Mutating a nanobody against a CGCGG family RiPP protein

The surface that this nanobody covered was a mostly helical patch on the CGCGG family rSAM-modified RiPP protein from Bacillales, where leucine, isoleucine and valine side chains lay among acidic and other polar groups. All structures and binding outcomes described here were predicted by computer, and none was measured.

The target sequence, possibly a single domain of the protein: MEKNWSVSLEEDNYINNIELLVNDALTAVSQTAKGFYVNIVTPAKLGNPDDYLTDVLQLHFGNKVDAQFIDQCGCGGYVLRVWKSK

The starting nanobody: QVQLVESGGGLVQPGGSLRLSCAASGRDFEKYLVNWVRQPPGKGLEWVSGVLGGTLEPTYADSVEGRFTIIRDNDKKMVYLQMTSLKTEDTAVYYCAKGLDVLILLKHGYEGQGTQVTVSS

Residues are numbered sequentially along each chain, without an antibody numbering scheme. In the starting model, binder residues K31, Y32 and L33 lay along the target helix that carried E19, L20, N23 and L26. Binder W47, V102, L103 and L106 covered another helical stretch, around target D55, V56 and L59, and binder L100 reached between the two. Each variant was built on the best design so far and compared with it.

The first variant carried Y32→R, and its predicted affinity decreased. Binder Y32 had rested against target E19 and N23. An arginine might seem a natural partner for a glutamate, but this variant could not be placed on the target with confidence. The flat ring may have supplied a fit that a flexible, charged chain could not reproduce.

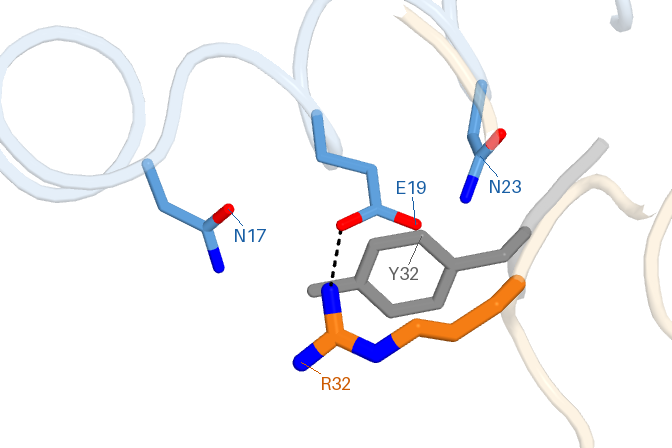
The binder mutation Y32→R beside target N17, E19 and N23, with the old side chain in gray, the new one in orange and target residues in blue. Here and below, any dashes link polar atoms that lie close in one sampled model; the text counts only contacts that most of the models share.

With L100→N, computed binding went down. The binder's leucine had nestled among target I18, E19, V22 and V56, while its backbone hydrogen-bonded to E19. No reliable pose emerged for the variant. A short, polar amide was probably a poor match for this largely hydrophobic site, since burying an amide is costly unless it finds hydrogen-bond partners.

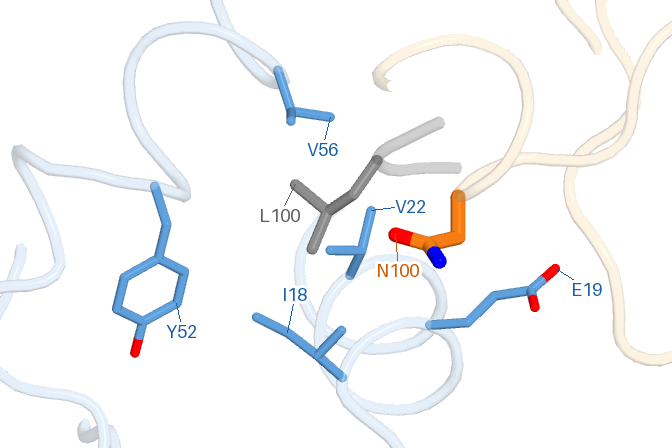
Binder L100→N among target I18, E19, V22, Y52 and V56.

V102→E was predicted to be deleterious. Binder V102 had made a nonpolar contact with target L59, and with glutamate there the binding mode became uncertain. A leucine offers nothing to compensate a nearby carboxylate for lost contact with water, which may account for the result.

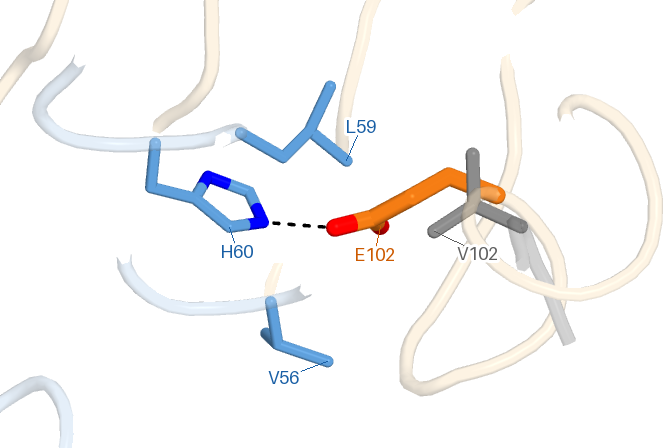
Binder V102→E near target V56, L59 and H60.

G99→R lowered the predicted affinity. Binder G99 had only grazed target E19, so a long, positive side chain might have been expected to add a salt bridge. The model gave no dependable complex to support that idea. Possibly there was too little room for arginine, or the loop relied on the backbone freedom of glycine.

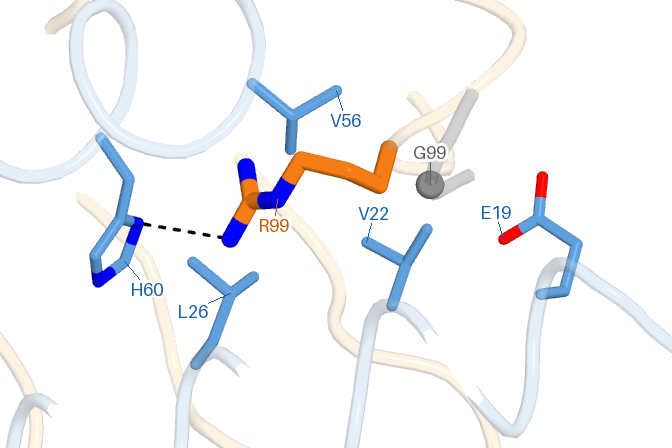
Binder G99→R with target E19, V22, L26, V56 and H60.

For L106→Y, computed binding fell. Binder L106 had leaned on target L59, one aliphatic side chain against another. The placement of the variant was unresolved, but a rigid ring tipped with a hydroxyl may have been too large or the wrong shape for that contact.

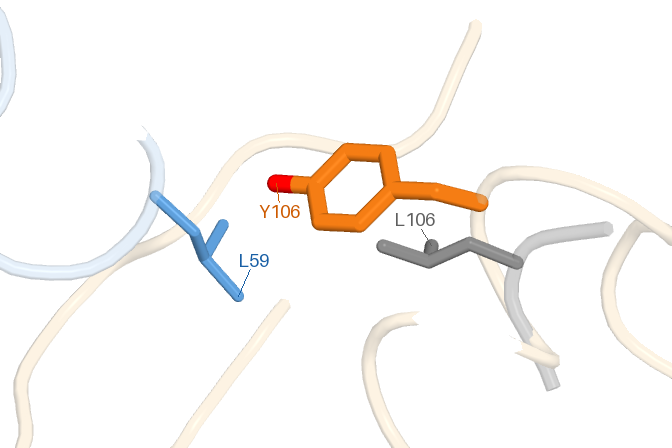
Binder L106→Y next to target L59.

The mutation L103→N decreased predicted affinity. Binder L103 had lain across target D55 and V56, whereas the asparagine variant had no trustworthy pose. Asparagine branches much as leucine does, so the likely problem was the loss of nonpolar surface against the target's valine.

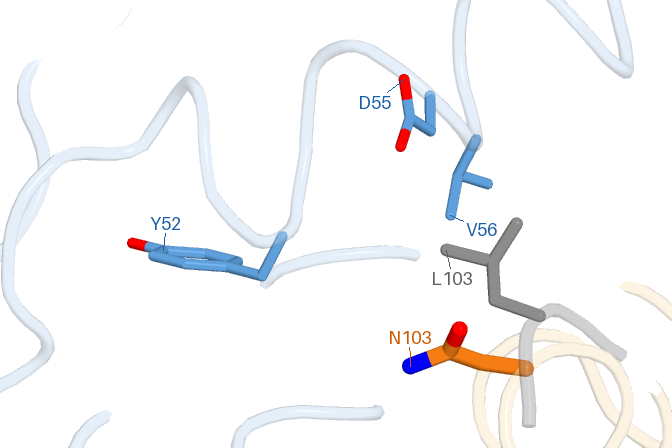
Binder L103→N, with the variant laid onto the earlier design's pose, beside target Y52, D55 and V56.

The pair V51→P/L52→Q was predicted to be deleterious. Binder V51 had made only glancing contact with target H60, while binder L52 had pressed against L26 and H60. The new complex was too uncertain to interpret. Proline could have distorted the backbone and glutamine could have weakened a hydrophobic contact, but their effects could not be separated.

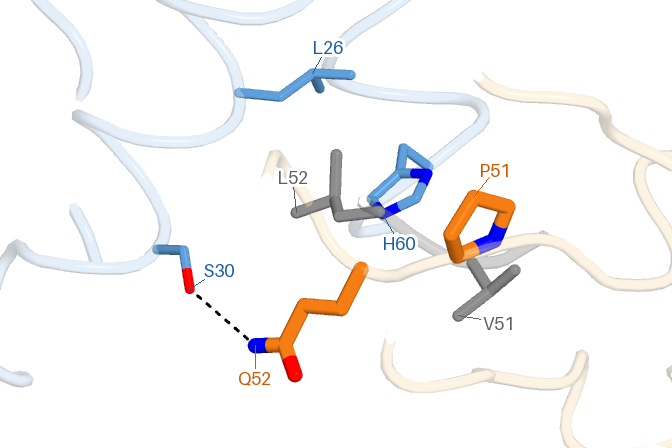
Binder V51→P/L52→Q with target L26, S30 and H60.

When G50→L/T55→S was introduced, computed binding went down. Binder G50 had just reached target H60, and binder T55 had sat against S30. The model did not settle on a convincing arrangement for this variant. Added bulk at position 50 or the missing methyl group at position 55 might have been responsible. The starting nanobody remained the best design so far.

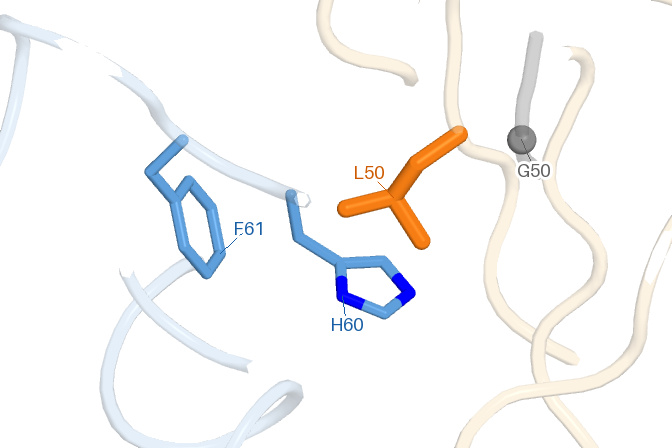
Binder G50→L beside target H60 and F61.

With L100→Y, predicted affinity increased greatly. The binder's tyrosine kept the leucine's contacts with target I18 and E19 and the backbone hydrogen bond to E19, but exchanged V22 and V56 for target Y52. A broad aromatic side chain spanning an isoleucine and another tyrosine plausibly fitted this site better.

The interface also shifted elsewhere. Binder Y32 gained contact with target L20, binder L33 moved its packing from L26 to N23, and binder N35 formed a hydrogen bond to H60. Binder T59 lost its hydrogen bond to the backbone of target H60, and binder K98 lost its salt bridge with E19. The computed gain outweighed these losses, and the Y100 variant became the best design so far.

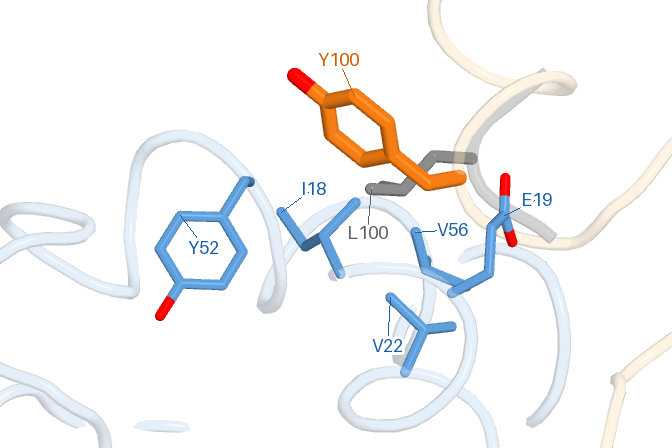
Binder L100→Y among target I18, E19, V22, Y52 and V56.

On that background, K31→R/Y100→G sent computed binding sharply down. Binder R31 kept the lysine's contact with target L20 and its backbone hydrogen bond to N23, and added a salt bridge with D24. Binder G100 retained the backbone hydrogen bond to target E19 but had no side chain to set against I18, E19 or Y52. The packing of binder L33 against N23 and the backbone hydrogen bond from binder G99 to E19 also disappeared. These losses pointed to removal of the ring as the cause, although this pair alone could not establish it.

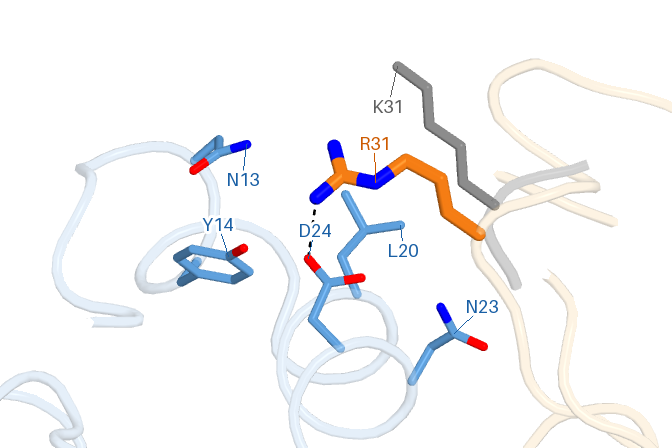
Binder K31→R with target N13, Y14, L20, N23 and D24.

K31→Q/Y32→F was predicted to be strongly deleterious. In the best design so far, binder K31 lay against target L20, and binder Y32 hydrogen-bonded to N17 while touching E19 and L20. The variant lacked both the lysine's charge and the tyrosine's hydroxyl, and it could not be docked reliably. Either loss may have mattered, however conservative phenylalanine looked as a replacement.

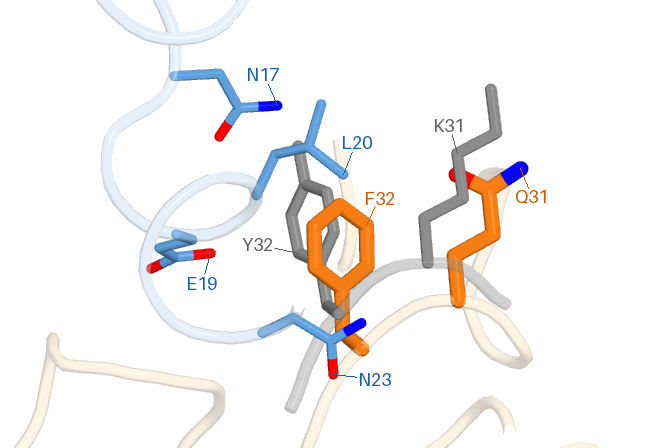
Binder K31→Q/Y32→F near target N17, E19, L20 and N23.

The combination L33→S/Y100→L produced a large decrease in predicted affinity. Binder L33 had contacted both target N23 and H60, linking the two helical stretches, and serine was probably too small to do the same. No clear pose was available to check this. Leucine had already proved less favorable than tyrosine at binder position 100 in the predictions, so the serine's share of the decrease was unknown.

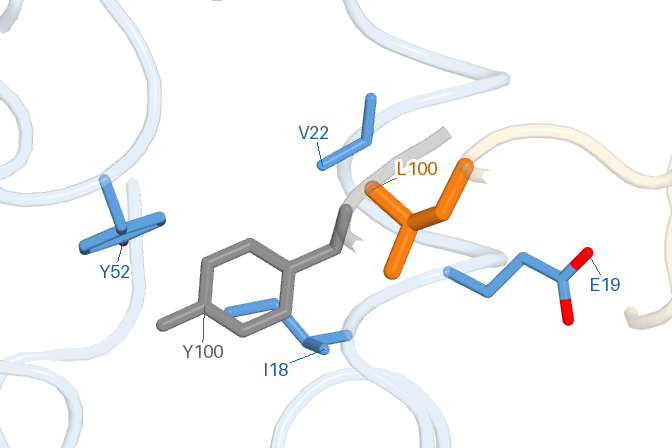
Binder Y100→L beside target I18, E19, V22 and Y52.

After Y100→R, computed binding dropped steeply. The contacts of the binder's ring with target I18, E19 and Y52 gave way to an ill-defined complex. Arginine is large and could in principle pair with E19, so the result suggested that this site called for hydrophobic surface more than for length or complementary charge.

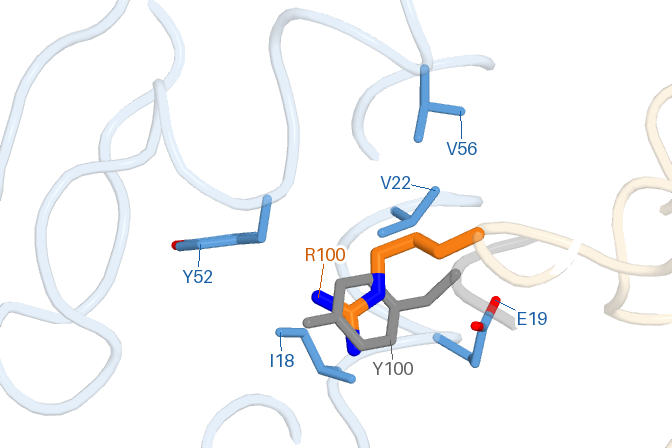
Binder Y100→R among target I18, E19, V22, Y52 and V56.

G53→S/E57→S greatly reduced predicted affinity. The backbone of binder G53 had hydrogen-bonded to target N23, and binder E57 had hydrogen-bonded to S30. Where the two serines would sit remained in doubt. A side chain at position 53 may have disturbed a close backbone approach, or serine at position 57 may have fallen short of its partner.

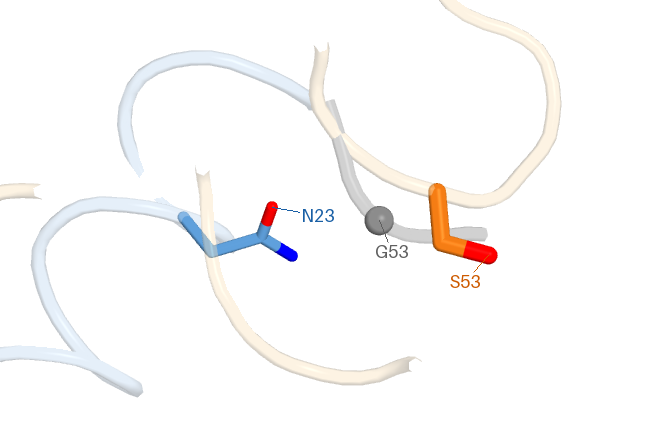
Binder G53→S near target N23, with the variant superimposed on the earlier design's pose.

T59→Q was predicted to be highly deleterious. Binder T59 had both hydrogen-bonded to target H60 and rested against it, and the glutamine variant yielded no credible binding geometry. Glutamine can also form hydrogen bonds, but its polar group lies farther from the backbone. The compact threonine probably suited the short distance to the histidine.

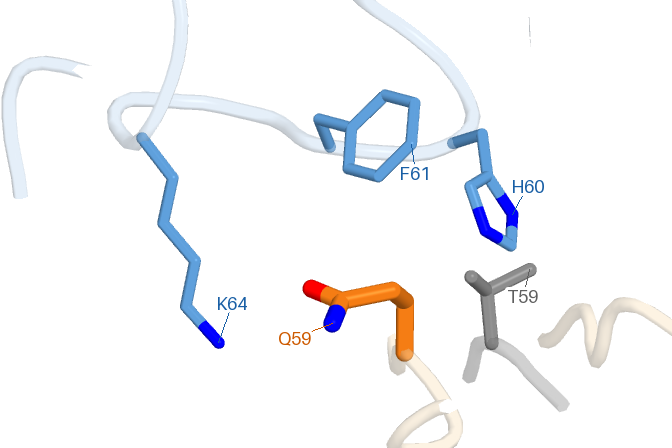
Binder T59→Q with target H60, F61 and K64.

K31→R was then made alone, and computed binding went up. Binder R31 preserved the contact with target L20 and the backbone hydrogen bond to N23, and it formed a salt bridge with D24 that lysine had not made. The longer reach of arginine was the likely advantage. This also indicated that Y100→G had caused the earlier drop when the two were combined. The variant with R31 and Y100 became the best design so far.

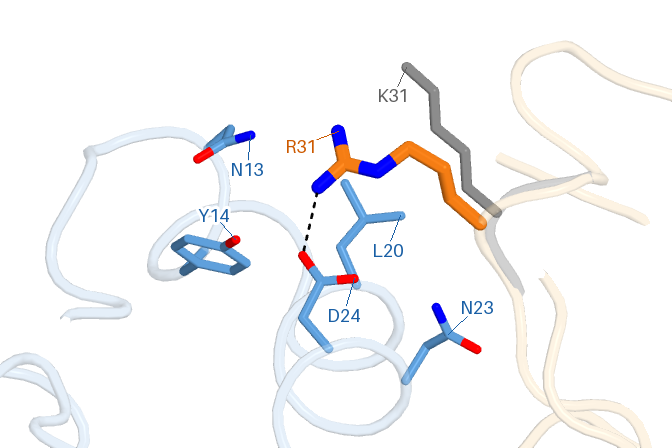
Binder K31→R beside target N13, Y14, L20, N23 and D24.

With R31→K/D101→E, predicted affinity increased. The restored binder K31 kept only its backbone hydrogen bond to target N23, giving up the salt bridge with D24 and the contact with L20. Binder D101 had held its negative charge close to target E19. Glutamate preserved the backbone hydrogen bond to E19 without that close approach, presumably because its extra methylene let the carboxylate turn away. Since the reversion alone would have restored a design with lower predicted affinity, the gain could be assigned to D101→E. Both mutations were kept.

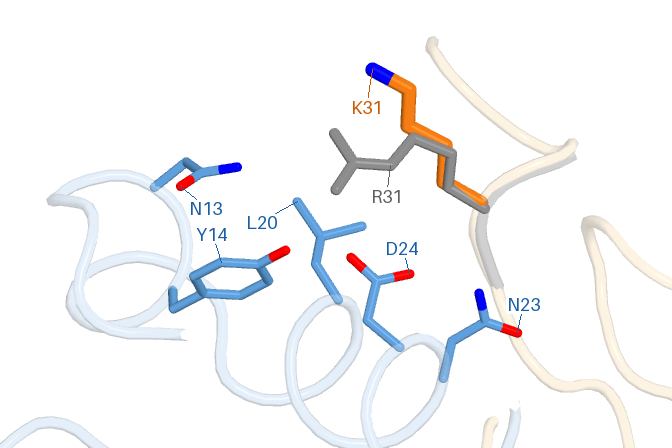
Binder R31→K with target N13, Y14, L20, N23 and D24.

This last variant was the best overall. It differed from the start by L100→Y/D101→E, its predicted affinity was far higher, and its interface was modelled with confidence.

Its sequence: QVQLVESGGGLVQPGGSLRLSCAASGRDFEKYLVNWVRQPPGKGLEWVSGVLGGTLEPTYADSVEGRFTIIRDNDKKMVYLQMTSLKTEDTAVYYCAKGYEVLILLKHGYEGQGTQVTVSS

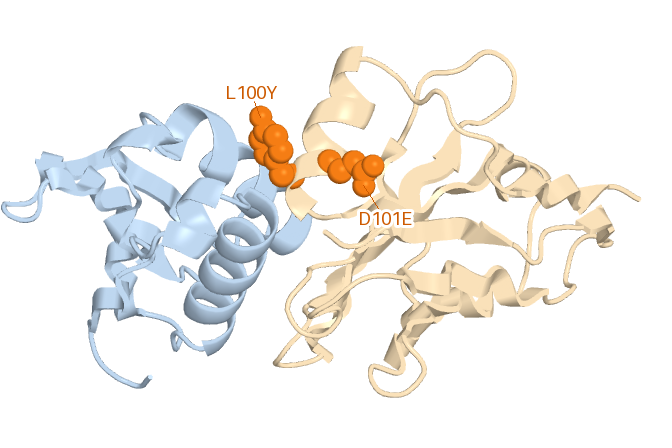
The whole final complex, with the target in pale blue, the binder in pale orange and the side chains that differ from the start as orange spheres.

Taken together, the predictions favored a binder that covered the target's nonpolar side chains and met its polar groups with well-placed hydrogen bonds. The clearest preference was for tyrosine at binder position 100, against target I18 and Y52. Target E19 was held by the backbone of binder residues 99 to 101, with glutamate preferred to aspartate at 101, apparently to keep like charges apart. Arginine at binder position 31 was predicted to be beneficial and reached target D24, although it was never tested together with E101.

Around this core, the favored design kept binder leucines at 33, 52, 103 and 106, with W47 against target L59 and H60. Its polar contacts included binder Y32 to target N17, N35 and the compact T59 to H60, E57 to S30, and the backbone of positions 31, 33 and 53 to N23. Several of these residues were changed only in pairs or not at all, so their individual importance remained uncertain. The predictions argued against replacing the binder's hydrophobic contacts with polar or charged side chains, against enlarging its G99, T59 or L106, and against placing arginine at 32, 99 or 100 simply because target E19 was nearby.